Student: Which surface does this nanobody cover? The target is a DUF4164 domain-containing protein from Phyllobacteriaceae.

Target: MAPVTEDALDRLRRRYEELGEVIDELTDTMARSSSATESVLEPELIRARKELASVVERLRSLSGESSS

Starting binder: QVQLVESGGGLVQAGDSLRLSCAASGRTLSKYIIAWFRQAPGKEREFVAAIRWSGDNTYYADSVRGRFTISKDNAKNTVNLRMNSLKSEDTAIYYCAATRAFKGGIPIESYLYKYWGQGTQVTVSS

In silico complex, binder last:
Amino acid sequence: MAPVTEDALDRLRRRYEELGEVIDELTDTMARSSSATESVLEPELIRARKELASVVERLRSLSGESSS
Amino acid sequence: QVQLVESGGGLVQAGDSLRLSCAASGRTLSKYIIAWFRQAPGKEREFVAAIRWSGDNTYYADSVRGRFTISKDNAKNTVNLRMNSLKSEDTAIYYCAATRAFKGGIPIESYLYKYWGQGTQVTVSS
Repeated sequence: MAPVTEDALDRLRRRYEELGEVIDELTDTMARSSSATESVLEPELIRARKELASVVERLRSLSGESSS
Repeated sequence: QVQLVESGGGLVQAGDSLRLSCAASGRTLSKYIIAWFRQAPGKEREFVAAIRWSGDNTYYADSVRGRFTISKDNAKNTVNLRMNSLKSEDTAIYYCAATRAFKGGIPIESYLYKYWGQGTQVTVSS
């Protein structure tokens, strides 16, 4: 694996972990909150999950995991 | 940050049992999945088994199901892999790895695992 590709993978894995923390925090807060607060936080949760899906796809693409 | 150190590797005969341990430190493990991967010479790194720390969900590769058991020890912050009925095909460097859990599923793709130990050699002679 080339050093530039490994740096990109490391950044994506770090972001993957950061998004996990963001999603957990939002989910925990929403579970304790009123419906009004949930409505304010739900768009943030949706955005974080969309970014997570993108990070996973980029990790898959850059890792070259097409071998069987 | 999570730091992982494997131990328990060695040379054994086919049919023997061996127990690997993975000591984890740095963070509370409740948000993590701990997995074992292995890599034989000339082969790609292969998923073996994993455990979700919270909830105790486990998953095994088909090649080891029924022979290997993954477990955790909350008091010691360790994950153990008990390997029974070892075969020459099980010869590999075994790596402990960790990743953040988001779902009830367990990722089997090595590229999703951020933290890795240095590995421990298991050699099974016939």

Tutor: A helical face, with acidic E17, E21 and D24 beside hydrophobic Y16, L52, V56 and L59. Numbering is sequential along each chain, without an antibody scheme. All structures and binding outcomes here come from computation, not experiment.

Student: In the first round, does L112F improve affinity? The binder's L112, in CDR3, rests against target Y16 and V56.

Tutor: No, predicted affinity drops, so the starting design remains the baseline. No reliable pose emerges; perhaps the ring is too bulky in this setting.

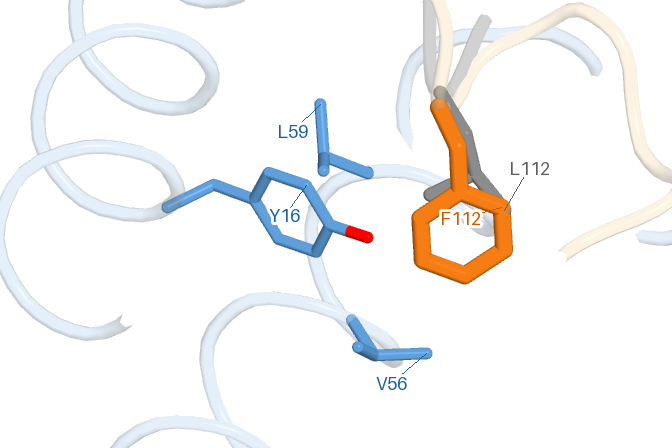
L112F near target Y16, V56 and L59, with the old side chain gray, the new one orange and target residues blue. Each close-up shows one of several predicted models, with close polar atoms joined by dashes; some don't hold up in repeat predictions, and the text doesn't count them.

Student: Does F102V reduce affinity? This CDR3 ring touches target Y16, L19, G20 and L52.

Tutor: No, it raises predicted affinity and becomes the baseline. Valine keeps Y16 and L52, while binder K31 loses its salt bridge to target D24. Contacts alone don't explain the gain, though a smaller side chain may seat the loop better.

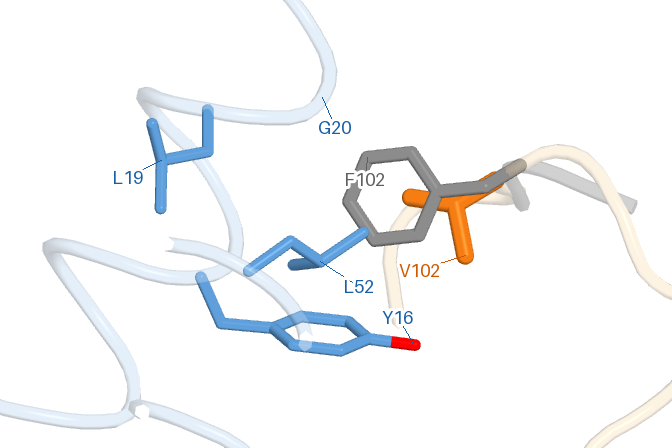
F102V near target Y16, L19, G20 and L52.

Student: Is K31Y+L112Y worse than the baseline? K31, in CDR1, now grazes target D24, and L112 meets target Y16 and V56.

Tutor: Yes, it is predicted to be far worse, with no dependable pose. Tyrosine's hydroxyl may suit that hydrophobic patch poorly, but either replacement could be responsible.

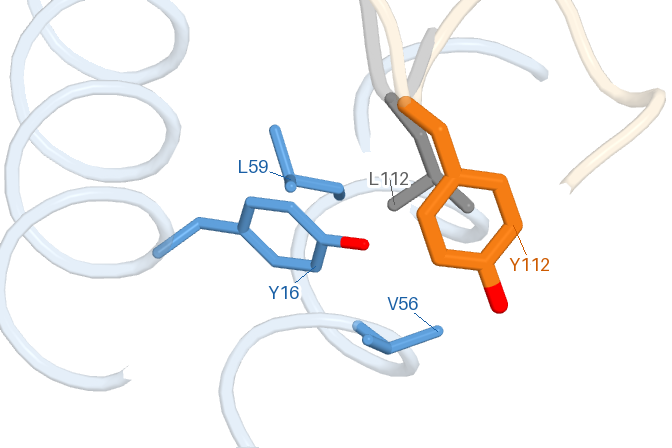
L112Y, laid onto the earlier pose, near target Y16, V56 and L59.

Student: Evaluate L112F on this baseline, again replacing the leucine against target Y16 and V56.

Tutor: Predicted affinity decreases sharply, and the pose is uncertain. Shrinking binder residue 102 apparently isn't enough to accommodate the ring.

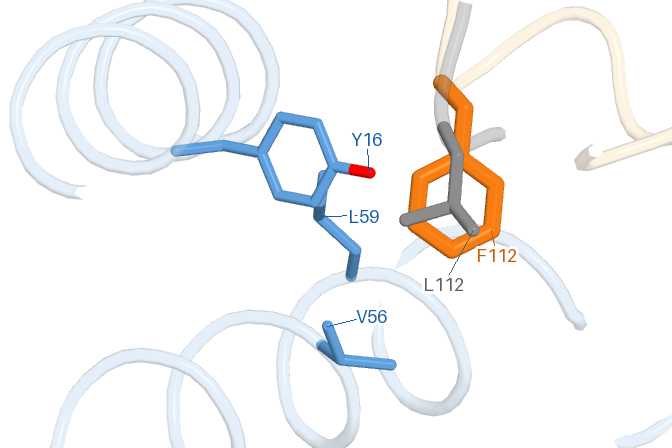
L112F near target Y16, V56 and L59.

Student: Would K103G+L112F hurt the grip? K103, in CDR3, sits near the target's similarly charged R49, and L112 touches target Y16 and V56.

Tutor: Yes, modelled binding weakens greatly, without a convincing pose. Removing a likely repulsion doesn't rescue the phenylalanine, and glycine may loosen the loop.

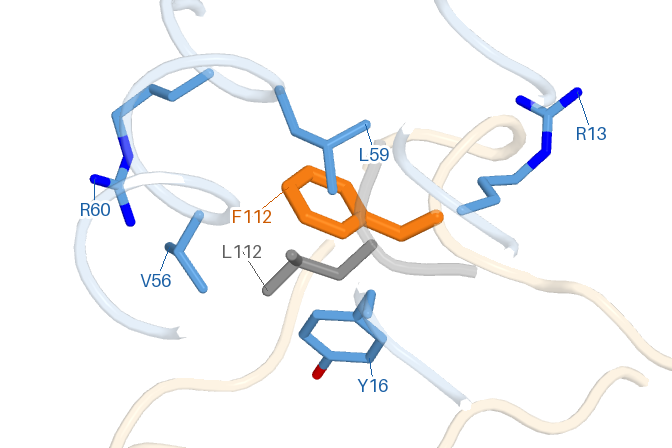
L112F near target R13, Y16, V56, L59 and R60.

Student: Does K114L improve affinity? This CDR3 lysine lies against target R13 and E17.

Tutor: No, predicted affinity falls steeply. Leucine keeps both contacts and adds target Y16, but binder Y111 loses its backbone hydrogen bond with target R13. The loop may have shifted unfavorably.

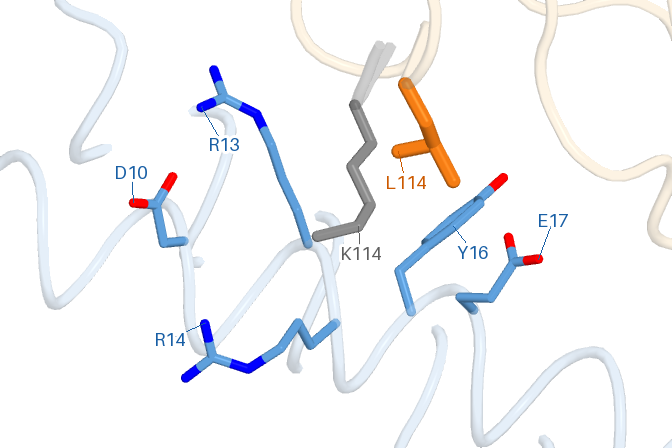
K114L near target D10, R13, R14, Y16 and E17.

Student: Does Y32G+Y111F reduce affinity? Y32, in CDR1, hydrogen-bonds to target E17. Y111, in CDR3, has that R13 bond and leans on target L59, R60 and S63.

Tutor: Yes, predicted affinity is much reduced, and no pose is trustworthy. Glycine cannot supply Y32's side-chain hydrogen bond, a plausible cause, though Y111 also loses its hydroxyl.

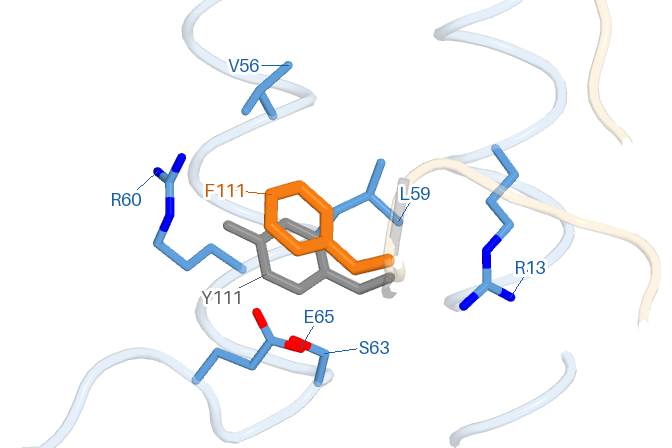
Y111F near target R13, V56, L59, R60, S63 and E65.

Student: Is K31N+Y32K worse than the baseline? K31 brushes target D24, and Y32 bonds to target E17.

Tutor: Yes, far worse in the prediction, with no settled pose. Lysine could pair with glutamate in principle, but may lack the ring's reach or shape; asparagine's share is unknown.

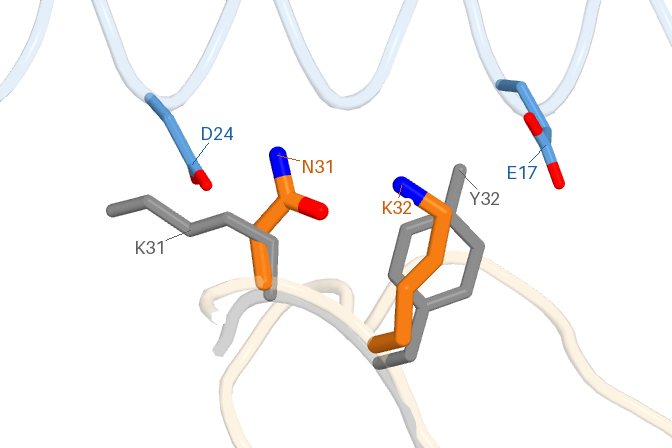
Y32K+K31N near target E17 and D24.

Student: Evaluate R100N+Y111L. R100, in CDR3, lies along target E17, G20 and E21, with salt bridges to E21 and D24. Y111 contacts target R13, L59, R60 and S63.

Tutor: Computed affinity decreases greatly, leaving the pose in doubt. Losing a positive charge beside the acidic patch and a broad ring could each matter.

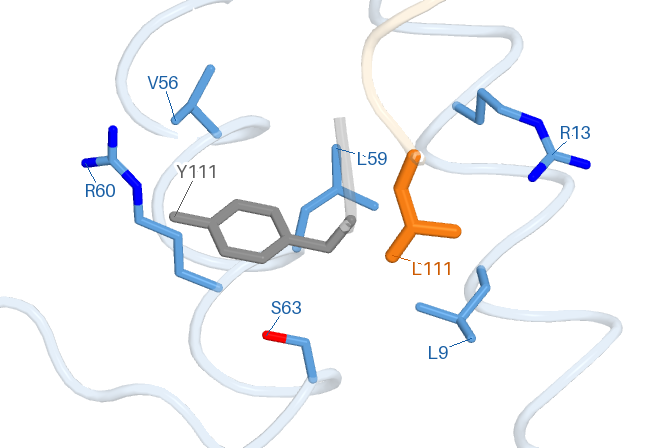
Y111L near target L9, R13, V56, L59, R60 and S63.

Student: Would T99W hurt the grip? This CDR3 threonine only skims target Y16.

Tutor: Yes, predicted binding is far weaker, with no reliable pose. Tryptophan probably needs more room than the site offers.

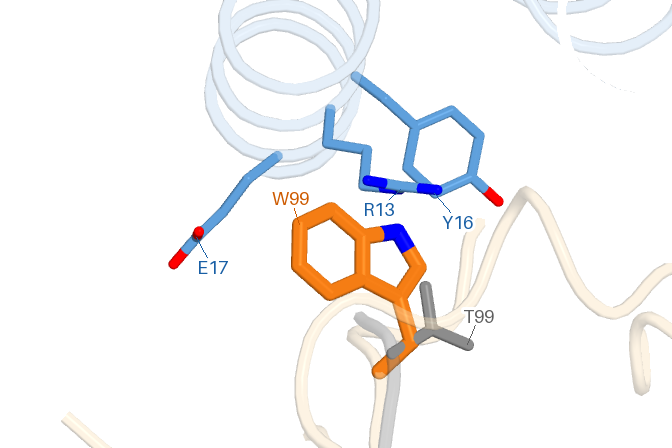
T99W near target R13, Y16 and E17.

Student: Does T99A+Y115R improve affinity? T99 skims target Y16, while Y115, in CDR3, rests on target E17 and hydrogen-bonds to it.

Tutor: No, predicted affinity drops heavily, and the placement is unclear. Arginine may not reproduce tyrosine's fit, or alanine may leave a gap.

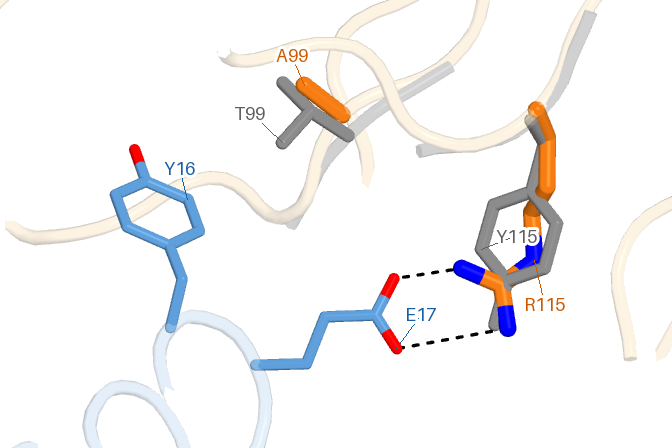
Y115R+T99A near target Y16 and E17.

Student: Does T99V+K114L reduce affinity? T99 skims target Y16, and K114 touches target R13 and E17.

Tutor: No, it raises predicted affinity, and this pair joins the baseline. V99 packs against target Y16, and L114 against target R13, R14 and E17. Valine is threonine's size but nonpolar, which probably suits the ring. Since K114L alone fares badly, T99V makes the difference here, although its effect without leucine is unknown.

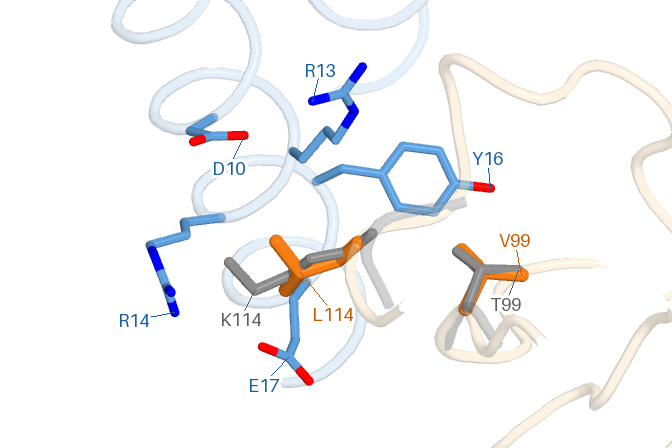
K114L+T99V near target D10, R13, R14, Y16 and E17.

Student: Is R100S+Y113E worse than the new baseline? R100 spans target E17, G20, E21 and D24, and Y113, in CDR3, grazes target R13.

Tutor: Yes, it is predicted to be much worse, with no credible pose. Serine cannot form arginine's salt bridges, and the extra negative charge may also count against it.

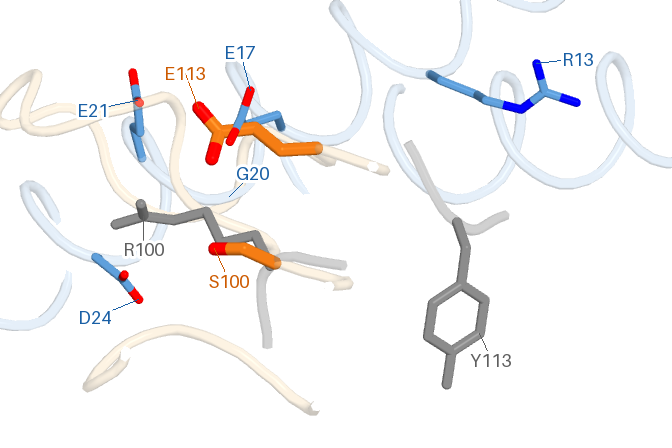
R100S+Y113E, laid onto the earlier pose, near target R13, E17, G20, E21 and D24.

Student: Evaluate V102I+L114E. V102 touches target Y16, G20 and L52, and L114 touches target R13, R14 and E17.

Tutor: Predicted affinity decreases sharply, and the pose is unresolved. Glutamate may be repelled by target E17 despite the nearby arginines, or isoleucine may crowd its site.

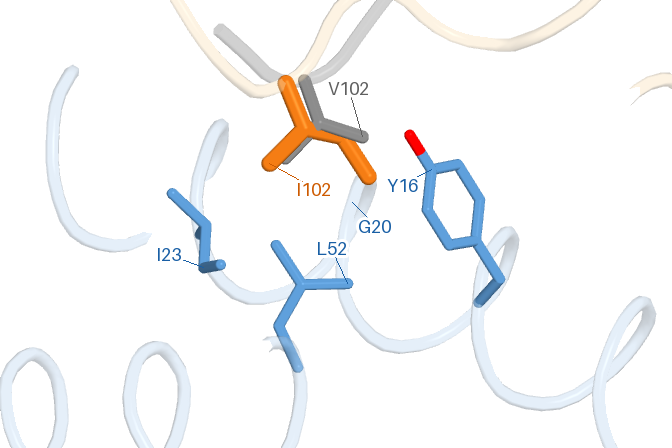
V102I near target Y16, G20, I23 and L52.

Student: Would K31N+V99W hurt the grip? K31 brushes target D24, and V99 sits against target Y16.

Tutor: Yes, modelled binding weakens greatly, with no dependable pose. This fits the earlier suggestion that tryptophan is too large there, though K31N isn't isolated.

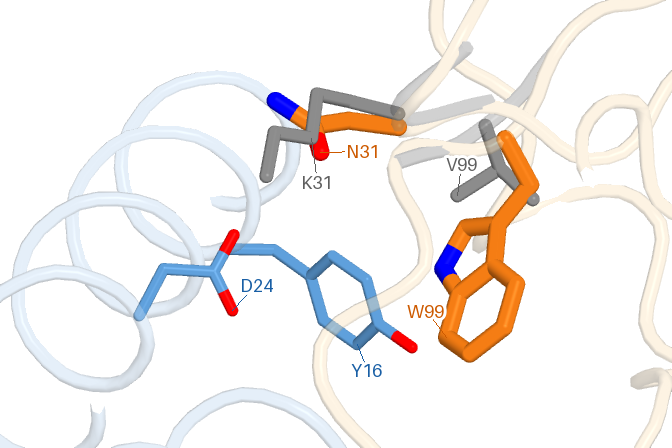
V99W+K31N, laid onto the earlier pose, near target Y16 and D24.

Student: Does G104D+L112F improve affinity? G104, in CDR3, has no lasting target contact, and L112 meets target Y16 and V56.

Tutor: Yes, predicted affinity improves, making this the baseline. F112 keeps both contacts and adds target L59, while D104 still has no consistent partner. The ring may now cover more of the hydrophobic patch. Aspartate might reshape the loop to allow that, but V99 and L114 are also new since the earlier L112F rounds, so no single replacement gets the credit.

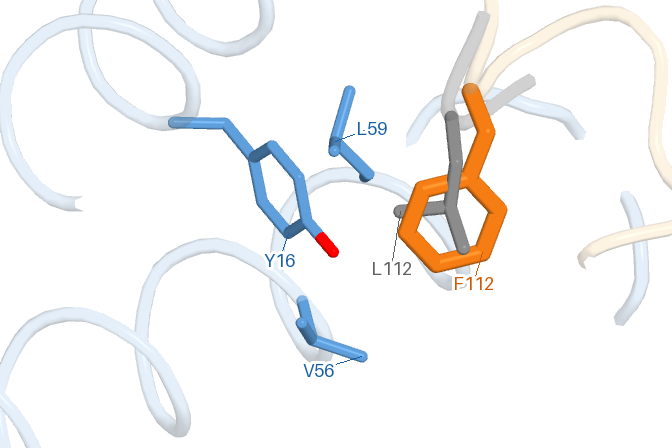
L112F near target Y16, V56 and L59.

Student: Which design is best overall?

Tutor: That one, carrying T99V+F102V+G104D+L112F+K114L. It has a confidently modelled interface and is predicted to bind far better than the start.

Final binder: QVQLVESGGGLVQAGDSLRLSCAASGRTLSKYIIAWFRQAPGKEREFVAAIRWSGDNTYYADSVRGRFTISKDNAKNTVNLRMNSLKSEDTAIYYCAAVRAVKDGIPIESYFYLYWGQGTQVTVSS

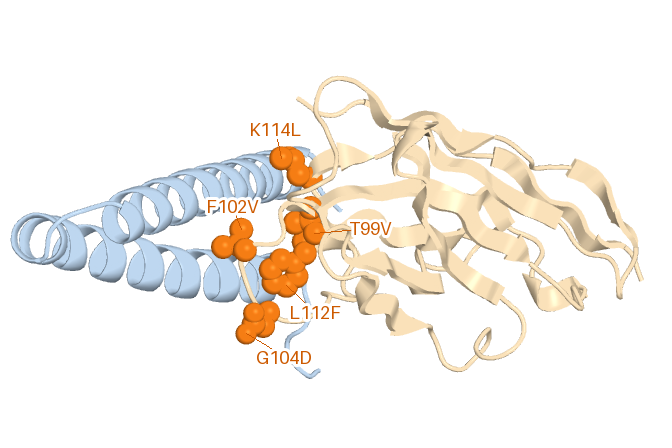
The whole final complex, with the target pale blue, the binder pale orange and side chains that differ from the start as orange spheres.

Student: What does this target want from a binder?

Tutor: The predictions favor positive charges and hydrogen-bond donors facing the target's E17, E21 and D24, supplied by binder R27, R100, Y32 and Y115. Around target Y16, they favor compact nonpolar valines at binder positions 99 and 102. Binder Y111 covers target L59, R60 and S63 and bonds to R13. This support for the arginines and tyrosines rests on modelled contacts and paired replacements, and R27 is never varied.

Binder F112 and L114 add packing, but are favored only in combination with other replacements. The predictions argue against adding either alone to the earlier designs, against tryptophan at binder position 99, and against stripping away the partners of the target's acidic patch.